# Side-chain edits at the interface of an antitoxin minibinder

A tryptophan marks the site on the target, an antitoxin, among helical leucines and tyrosines and a short loop. The binder is a 73-residue miniprotein that meets this site with two helices.

Target sequence: MTATVLQDTPSPRGRAPKSGSGTVRAFHLLGGRRIMKRAVHDQLDAHDMIVEGIPARSLLHLVDGVRVLSTGDVLNKAIGISIRTLQRRKADAQDTLLSPEQSSRAWRFAEILAQATDILGSQDAAEMWLVEPAIGLNNRRPVDLLASAAGAEAVGTYLTRLEYGVYT

Starting binder sequence: MSSNEGLTGEEKLEKERRLIEMMEMFADAMDIYAQILAKYAEKASEEEFDEFAEFFADKLEKMLEQIEKILAE

The predicted pose of the binder on its target:
């Protein structure tokens, strides 16, 4: 049923950004405390996890919950690991850590997705936005910019400007 | 300009940049919102469609207010 593709829990409302955090929402998109075995309350906690490397199971959890990451070459372009490699680590059943770079990109993707979900009213809307060229991003798809820190910053700034147009 | 808040050349250029940015964001918002609403139009969730339409209309109205404020500077 079409509602299952577009379903979300929160009502789409114009409102201030949720306090504290894309970081905490990203943590939960990555499997939260159940998978990472520790709490994350702020960006310094996230930094510590990123430099140590997050579990490959955290990224698997994200992929399971975010449909766009299972399509085409999105996972590899945005995060730098192929779905085939990630599935192979699942089959080996070891709690392998991602590299700090892959962990940073996974965390950043989750933060951008959470922010876009909030601004656009649902995760389905945010996922559609991620793969649509945007005039404000020079006709590039947001997801294609997430491969680099500079591109991710541009996407985050774009979302911040989109949100400010609601509240100022 | 004609007022005592008259804009320098640099301030006028910055005003123009901000206006262009807001216009681009408005166009992107219209495109994103239209695609989302088109997806919702096919289903029986009329209440959900109306909620998104109202949400998006409010966001577009706020963007137009920002554009009007920039033009009035």
């Amino acid at each position: 049923m079409t509602a299952t593709v577009l379903q979300d829990t929160p009502s789409p409302r114009g409102r201030a950004p949720k306090s504290g955090s894309g970081t905490v929402r990203a943590f939960h998109l990555l499997g939260g405390r159940r998978i990472m075995k520790r709490a994350v309350h702020d960006q310094l906690d996230a930094h510590d996890m990123i430099v140590e490397g997050i579990p490959a199971r955290s990224l698997l959890h994200l992929v399971d919950g975010v449909r766009v990451l299972s399509t085409g070459d999105v996972l590899n372009k945005a995060i730098g690991i192929s779905i085939r490699t990630l599935q192979r680590r699942k089959a080996d059943a070891q709690d392998t850590l991602l590299s700090p770079e892959q962990s940073s990109r996974a965390w950043r993707f989750a933060e951008i997705l959470a922010q876009a979900t909030d601004i656009l009213g649902s995760q389905d809307a945010a996922e559609m936005w991620l793969v649509e060229p945007a005039i404000g991003l020079n006709n590039r798809r947001p997801v294609d910019l997430l491969a680099s820190a500079a591109g991710a910053e541009a996407v985050g700034t774009y979302l911040t400007r989109l949100e400010y147009g609601v509240y100022t | 300009m004609s007022s005592n808040e008259g804009l320098t050349g640099e301030e006028k250029l910055e005003k123009e940049r901000r206006l262009i940015e807001m216009m681009e964001m408005f166009a992107d918002a219209m495109d994103i919102y239209a695609q989302i609403l088109a997806k919702y139009a096919e289903k029986a969730s009329e209440e959900e469609f109306d909620e998104f339409a109202e949400f998006f209309a409010d966001k577009l109205e706020k963007m137009l207010e920002q554009i009007e404020k920039i033009l009035a500077e």

All structures and outcomes here are computed, so each verdict rests on a predicted interface and not on an experiment. Each design is made from, and compared with, the best so far, called the parent. Edits are always in the binder, and residues numbered above 100 are always the target's.

## The flanks of helix 2

E51Y replaces a glutamate that has no stable contact with the target. The edit is predicted to be neutral, and the parent stays. Tyr51 finds no lasting partner either, although binder Phe56 now rests on Leu120.

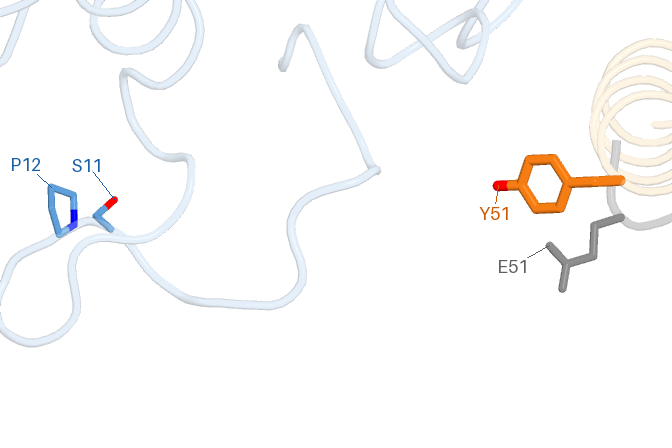
E51Y near target Ser11 and Pro12, with the old side chain gray, the new one orange and target residues blue. Dashes in these pictures mark polar contacts in a single prediction; the discussion ignores those that don't recur across predictions.

Q66N shortens a glutamine that grazes Gly165. Predicted affinity increases, and this design becomes the parent. Asn66 only brushes Tyr164, so the contacts do not explain the gain.

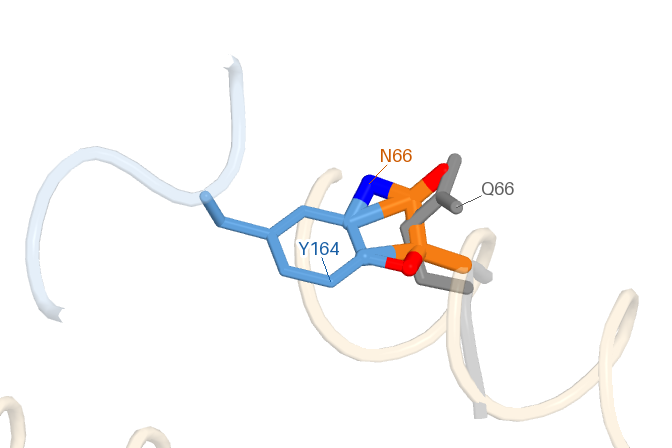
Q66N beside target Tyr164, with the old binder laid onto the new pose.

## The target's loop and C-terminal end

D31A removes a helix 1 carboxylate that lies against Ile135 and hydrogen-bonds to its backbone. Computed binding goes down, and the edit is dropped. Ala31 makes no steady contact, and the pose shifts, costing the hydrogen bond from binder Gln35 to the Pro133 backbone and the salt bridge from binder Lys39 to Glu132. Asp31 probably helps align the helix with this loop.

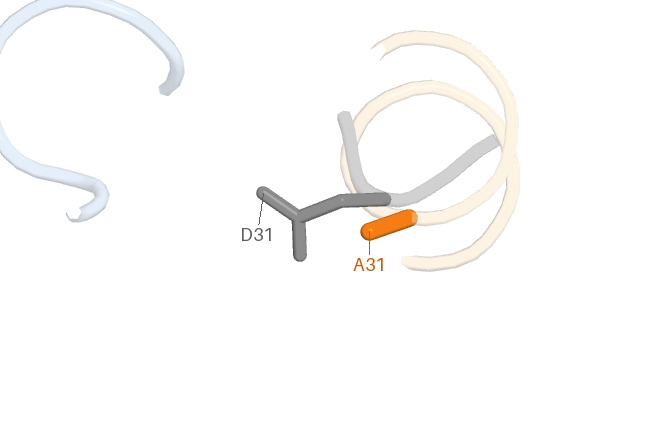
D31A, with the old binder laid onto the new pose and no target residue near enough to draw.

N66E places a charge where asparagine lightly touches Tyr164. Predicted affinity is essentially unchanged, so Asn66 stays. Glu66 keeps the same faint contact. Since glutamate is about as long as glutamine, shortness alone is unlikely to explain asparagine's earlier advantage.

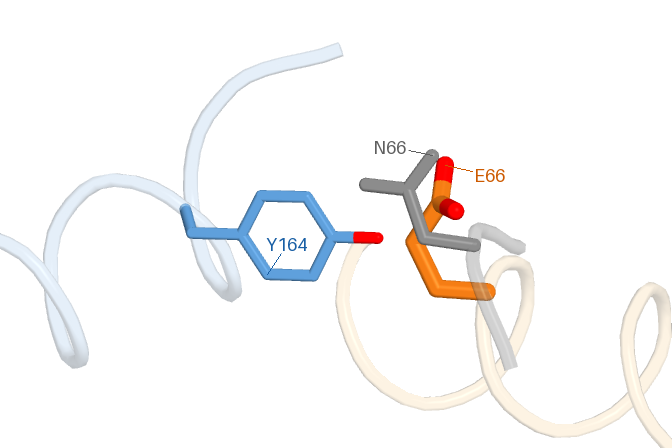
N66E beside target Tyr164.

M22Q puts an amide in place of a helix 1 methionine that rests on Tyr164. The design comes out level in the prediction and is not kept. Gln22 contacts Val166 and hydrogen-bonds to its backbone. In the shifted pose, binder Arg18 and Glu21 also reach Val166, while Asp31 and Gln35 give up loop contacts, so gains and losses may cancel.

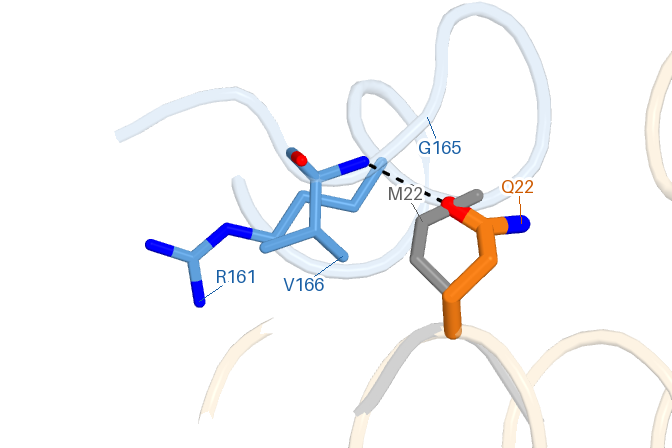
M22Q with target Arg161, Gly165 and Val166, the old binder laid onto the new pose.

## Along the face of helix 1

Y40H exchanges a tyrosine that hydrogen-bonds to Asp124 and lies against Met128. The edit is predicted to be deleterious, and Tyr40 is retained. His40 merely skims target Pro10, and the binder moves, losing its polar links to Pro133 and Glu132. The shorter ring probably cannot serve both of tyrosine's partners.

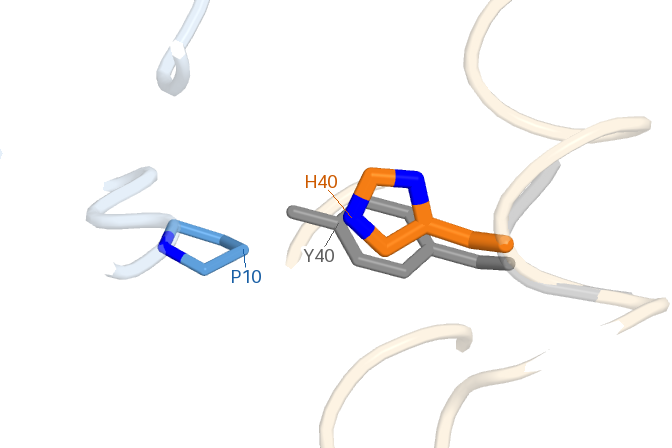
Y40H near target Pro10, with the old binder laid onto the new pose.

M25I swaps a flexible methionine, in contact with Arg161 and Tyr164, for a β-branched side chain. Computed binding goes up sharply, and the design becomes the parent. Ile25 sits against Arg161 and Leu162. A compact hydrophobic group may fit this patch more snugly and give up less freedom on binding.

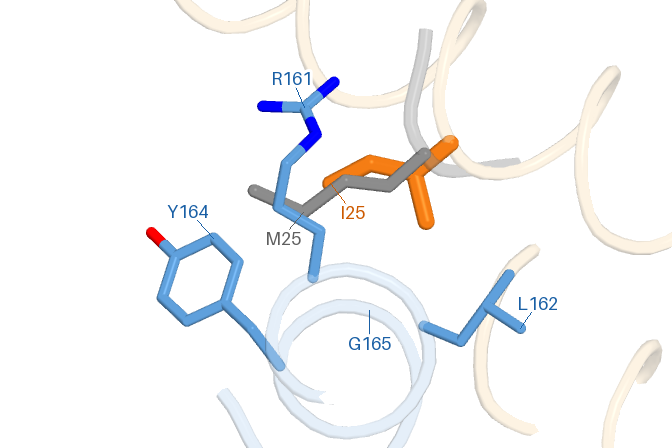
M25I among target Arg161, Leu162, Tyr164 and Gly165.

I32T introduces a hydroxyl where isoleucine leans on the site's tryptophan, Trp129. The design comes out ahead in the prediction and is carried forward. Thr32 keeps Trp129, adds Leu120 and hydrogen-bonds to Tyr158, which also gains a bond to the backbone of binder Asp28. Threonine seems suited to this mixed surface, offering a methyl to the nonpolar residues and a hydroxyl to the tyrosine.

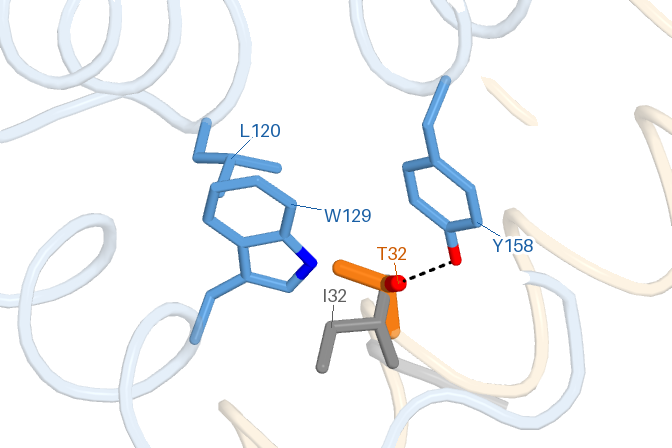
I32T with target Leu120, Trp129 and Tyr158.

E24K reverses the charge of a glutamate salt-bridged to Arg161. Computed binding holds about steady, and the parent stays. Lys24 hardly reaches the arginine, but binder Asp28 takes up a salt bridge with it, which may compensate.

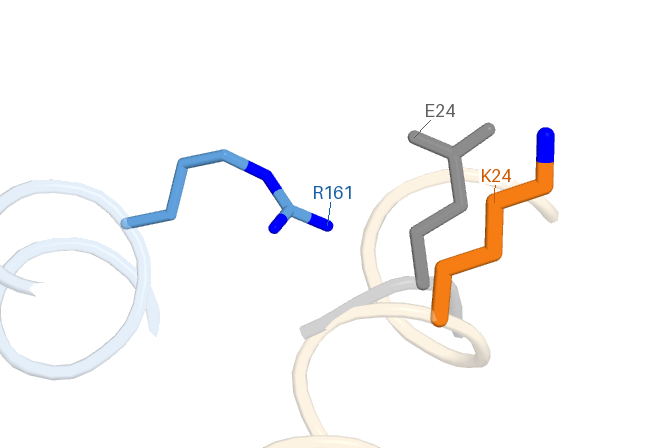
E24K beside target Arg161.

A29L enlarges an alanine that just reaches Leu162. Predicted affinity decreases steeply, and the edit is discarded. Leu29 presses against Leu162 and Val166, but Tyr158 loses its hydrogen bonds to binder Asp28 and Thr32, and Asp31 loses its bond to Ile135. The added bulk probably props the helix away from these polar partners.

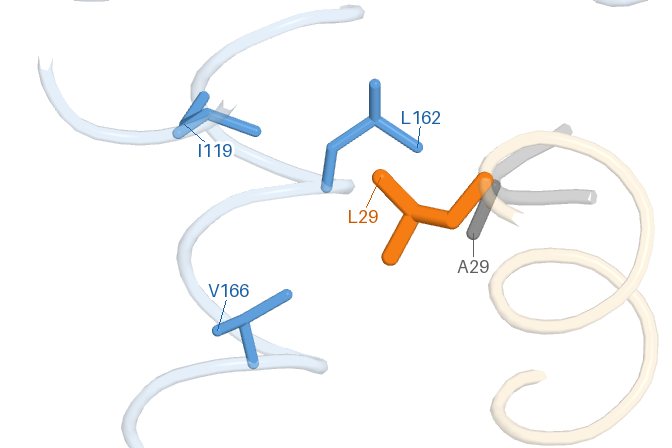
A29L with target Ile119, Leu162 and Val166.

I36F sets an aromatic ring where isoleucine contacts Leu120 and Ala125. This design falls far behind in the prediction, so Ile36 remains. The complex cannot be modelled with confidence, leaving no new contacts to interpret. One possibility is that the ring is too large for the space.

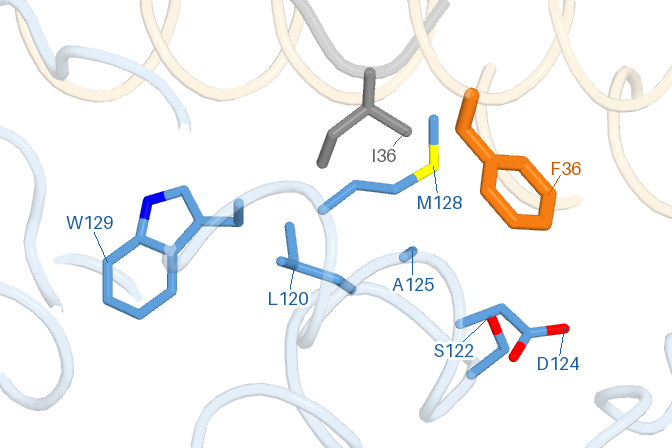
I36F among target Leu120, Ala125, Met128, Trp129 and their neighbours.

## Helix 2 opposite Gly121 to Ala125

E48I replaces a glutamate lying close to the like-charged Asp124. Computed binding goes down, and the parent is unchanged. Ile48 has no consistent partner, binder Lys43 loses its salt bridge to Asp124, and binder Phe52 leaves Gly121 and Ala125. These losses appear to outweigh any relief from repulsion, as well as contacts gained elsewhere.

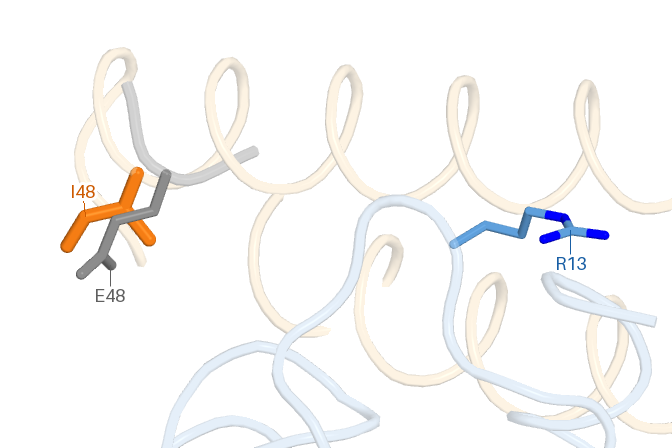
E48I near target Arg13.

F52L takes away a ring that covers target Pro12, Gly121 and Ala125. Predicted affinity decreases, and Phe52 is kept. Leu52 makes only glancing contact with Leu120 and Ala125, suggesting that this surface of small residues is better served by a broad, flat side chain.

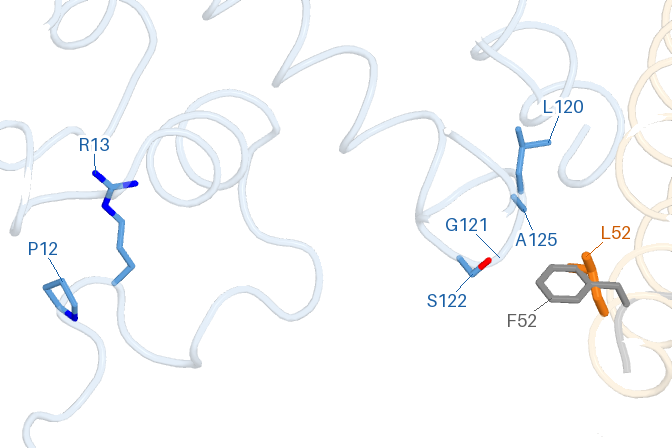
F52L among target Pro12, Leu120, Gly121, Ala125 and their neighbours.

## Helix 1 opposite Leu162

A29V adds two methyl groups to the alanine that grazes Leu162. The edit is predicted to be strongly deleterious and is not adopted. Val29 contacts Leu162 and Val166, while binder Asp28 loses its backbone bond to Tyr158 and binder Glu24 its salt bridge to Arg161. Even modest extra volume seems to unseat the helix.

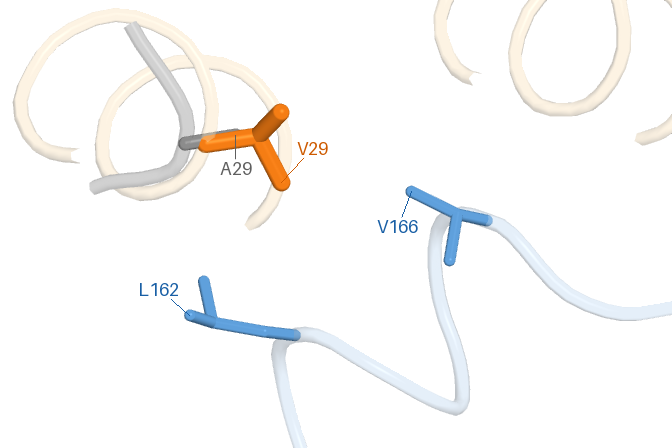
A29V with target Leu162 and Val166.

A29I puts isoleucine in place of the same alanine at the edge of Leu162. Computed binding goes down by a wide margin, and Ala29 stays. Like leucine and valine, Ile29 engages Leu162 and Val166 while the bond between Asp28 and Tyr158 disappears. The shared pattern points to size, more than branching, as the likely cause.

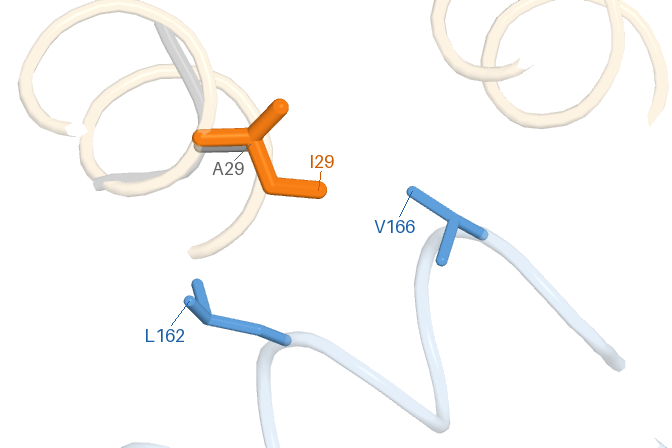
A29I with target Leu162 and Val166.

## The whole interface

The best design overall is M25I/I32T/Q66N. Its predicted affinity is far above that of the start, and its interface is modelled with confidence.

Final binder sequence: MSSNEGLTGEEKLEKERRLIEMMEIFADAMDTYAQILAKYAEKASEEEFDEFAEFFADKLEKMLENIEKILAE

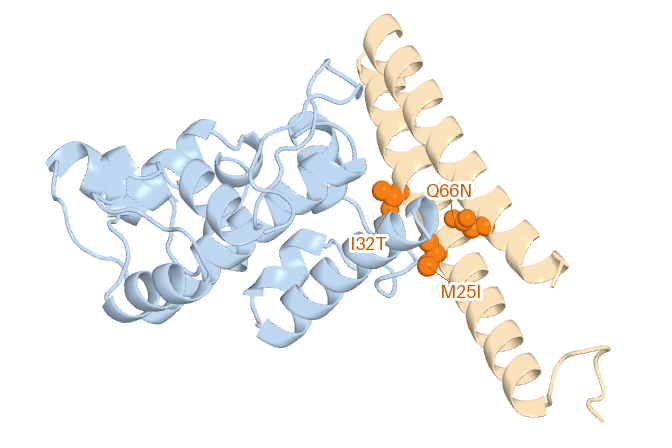
The final complex, with the target pale blue, the binder pale orange and the side chains changed by M25I/I32T/Q66N as orange spheres.

The predictions favor a binder whose helix 1 carries closely sized side chains: isoleucine at 25 against the helix bearing Arg161, a small alanine at 29, threonine at 32 between Trp129 and Tyr158, and isoleucine at 36 on Leu120 and Ala125. Around this core they favor polar anchors, with Asp31 bonded to the loop backbone and Tyr40 spanning Asp124 and Met128. On helix 2, they prefer an aromatic ring at 52 and asparagine over glutamine at 66, where glutamate does about as well as asparagine. Binder positions 22, 24 and 51 each tolerate the one alternative tried.

The predictions weigh most heavily against added bulk at 29 and phenylalanine at 36. They also disfavor the smaller side chains tried at 31, 40 and 52, and isoleucine at 48. Extra hydrophobic contact appears to be a poor trade here when it displaces hydrogen bonds to Tyr158.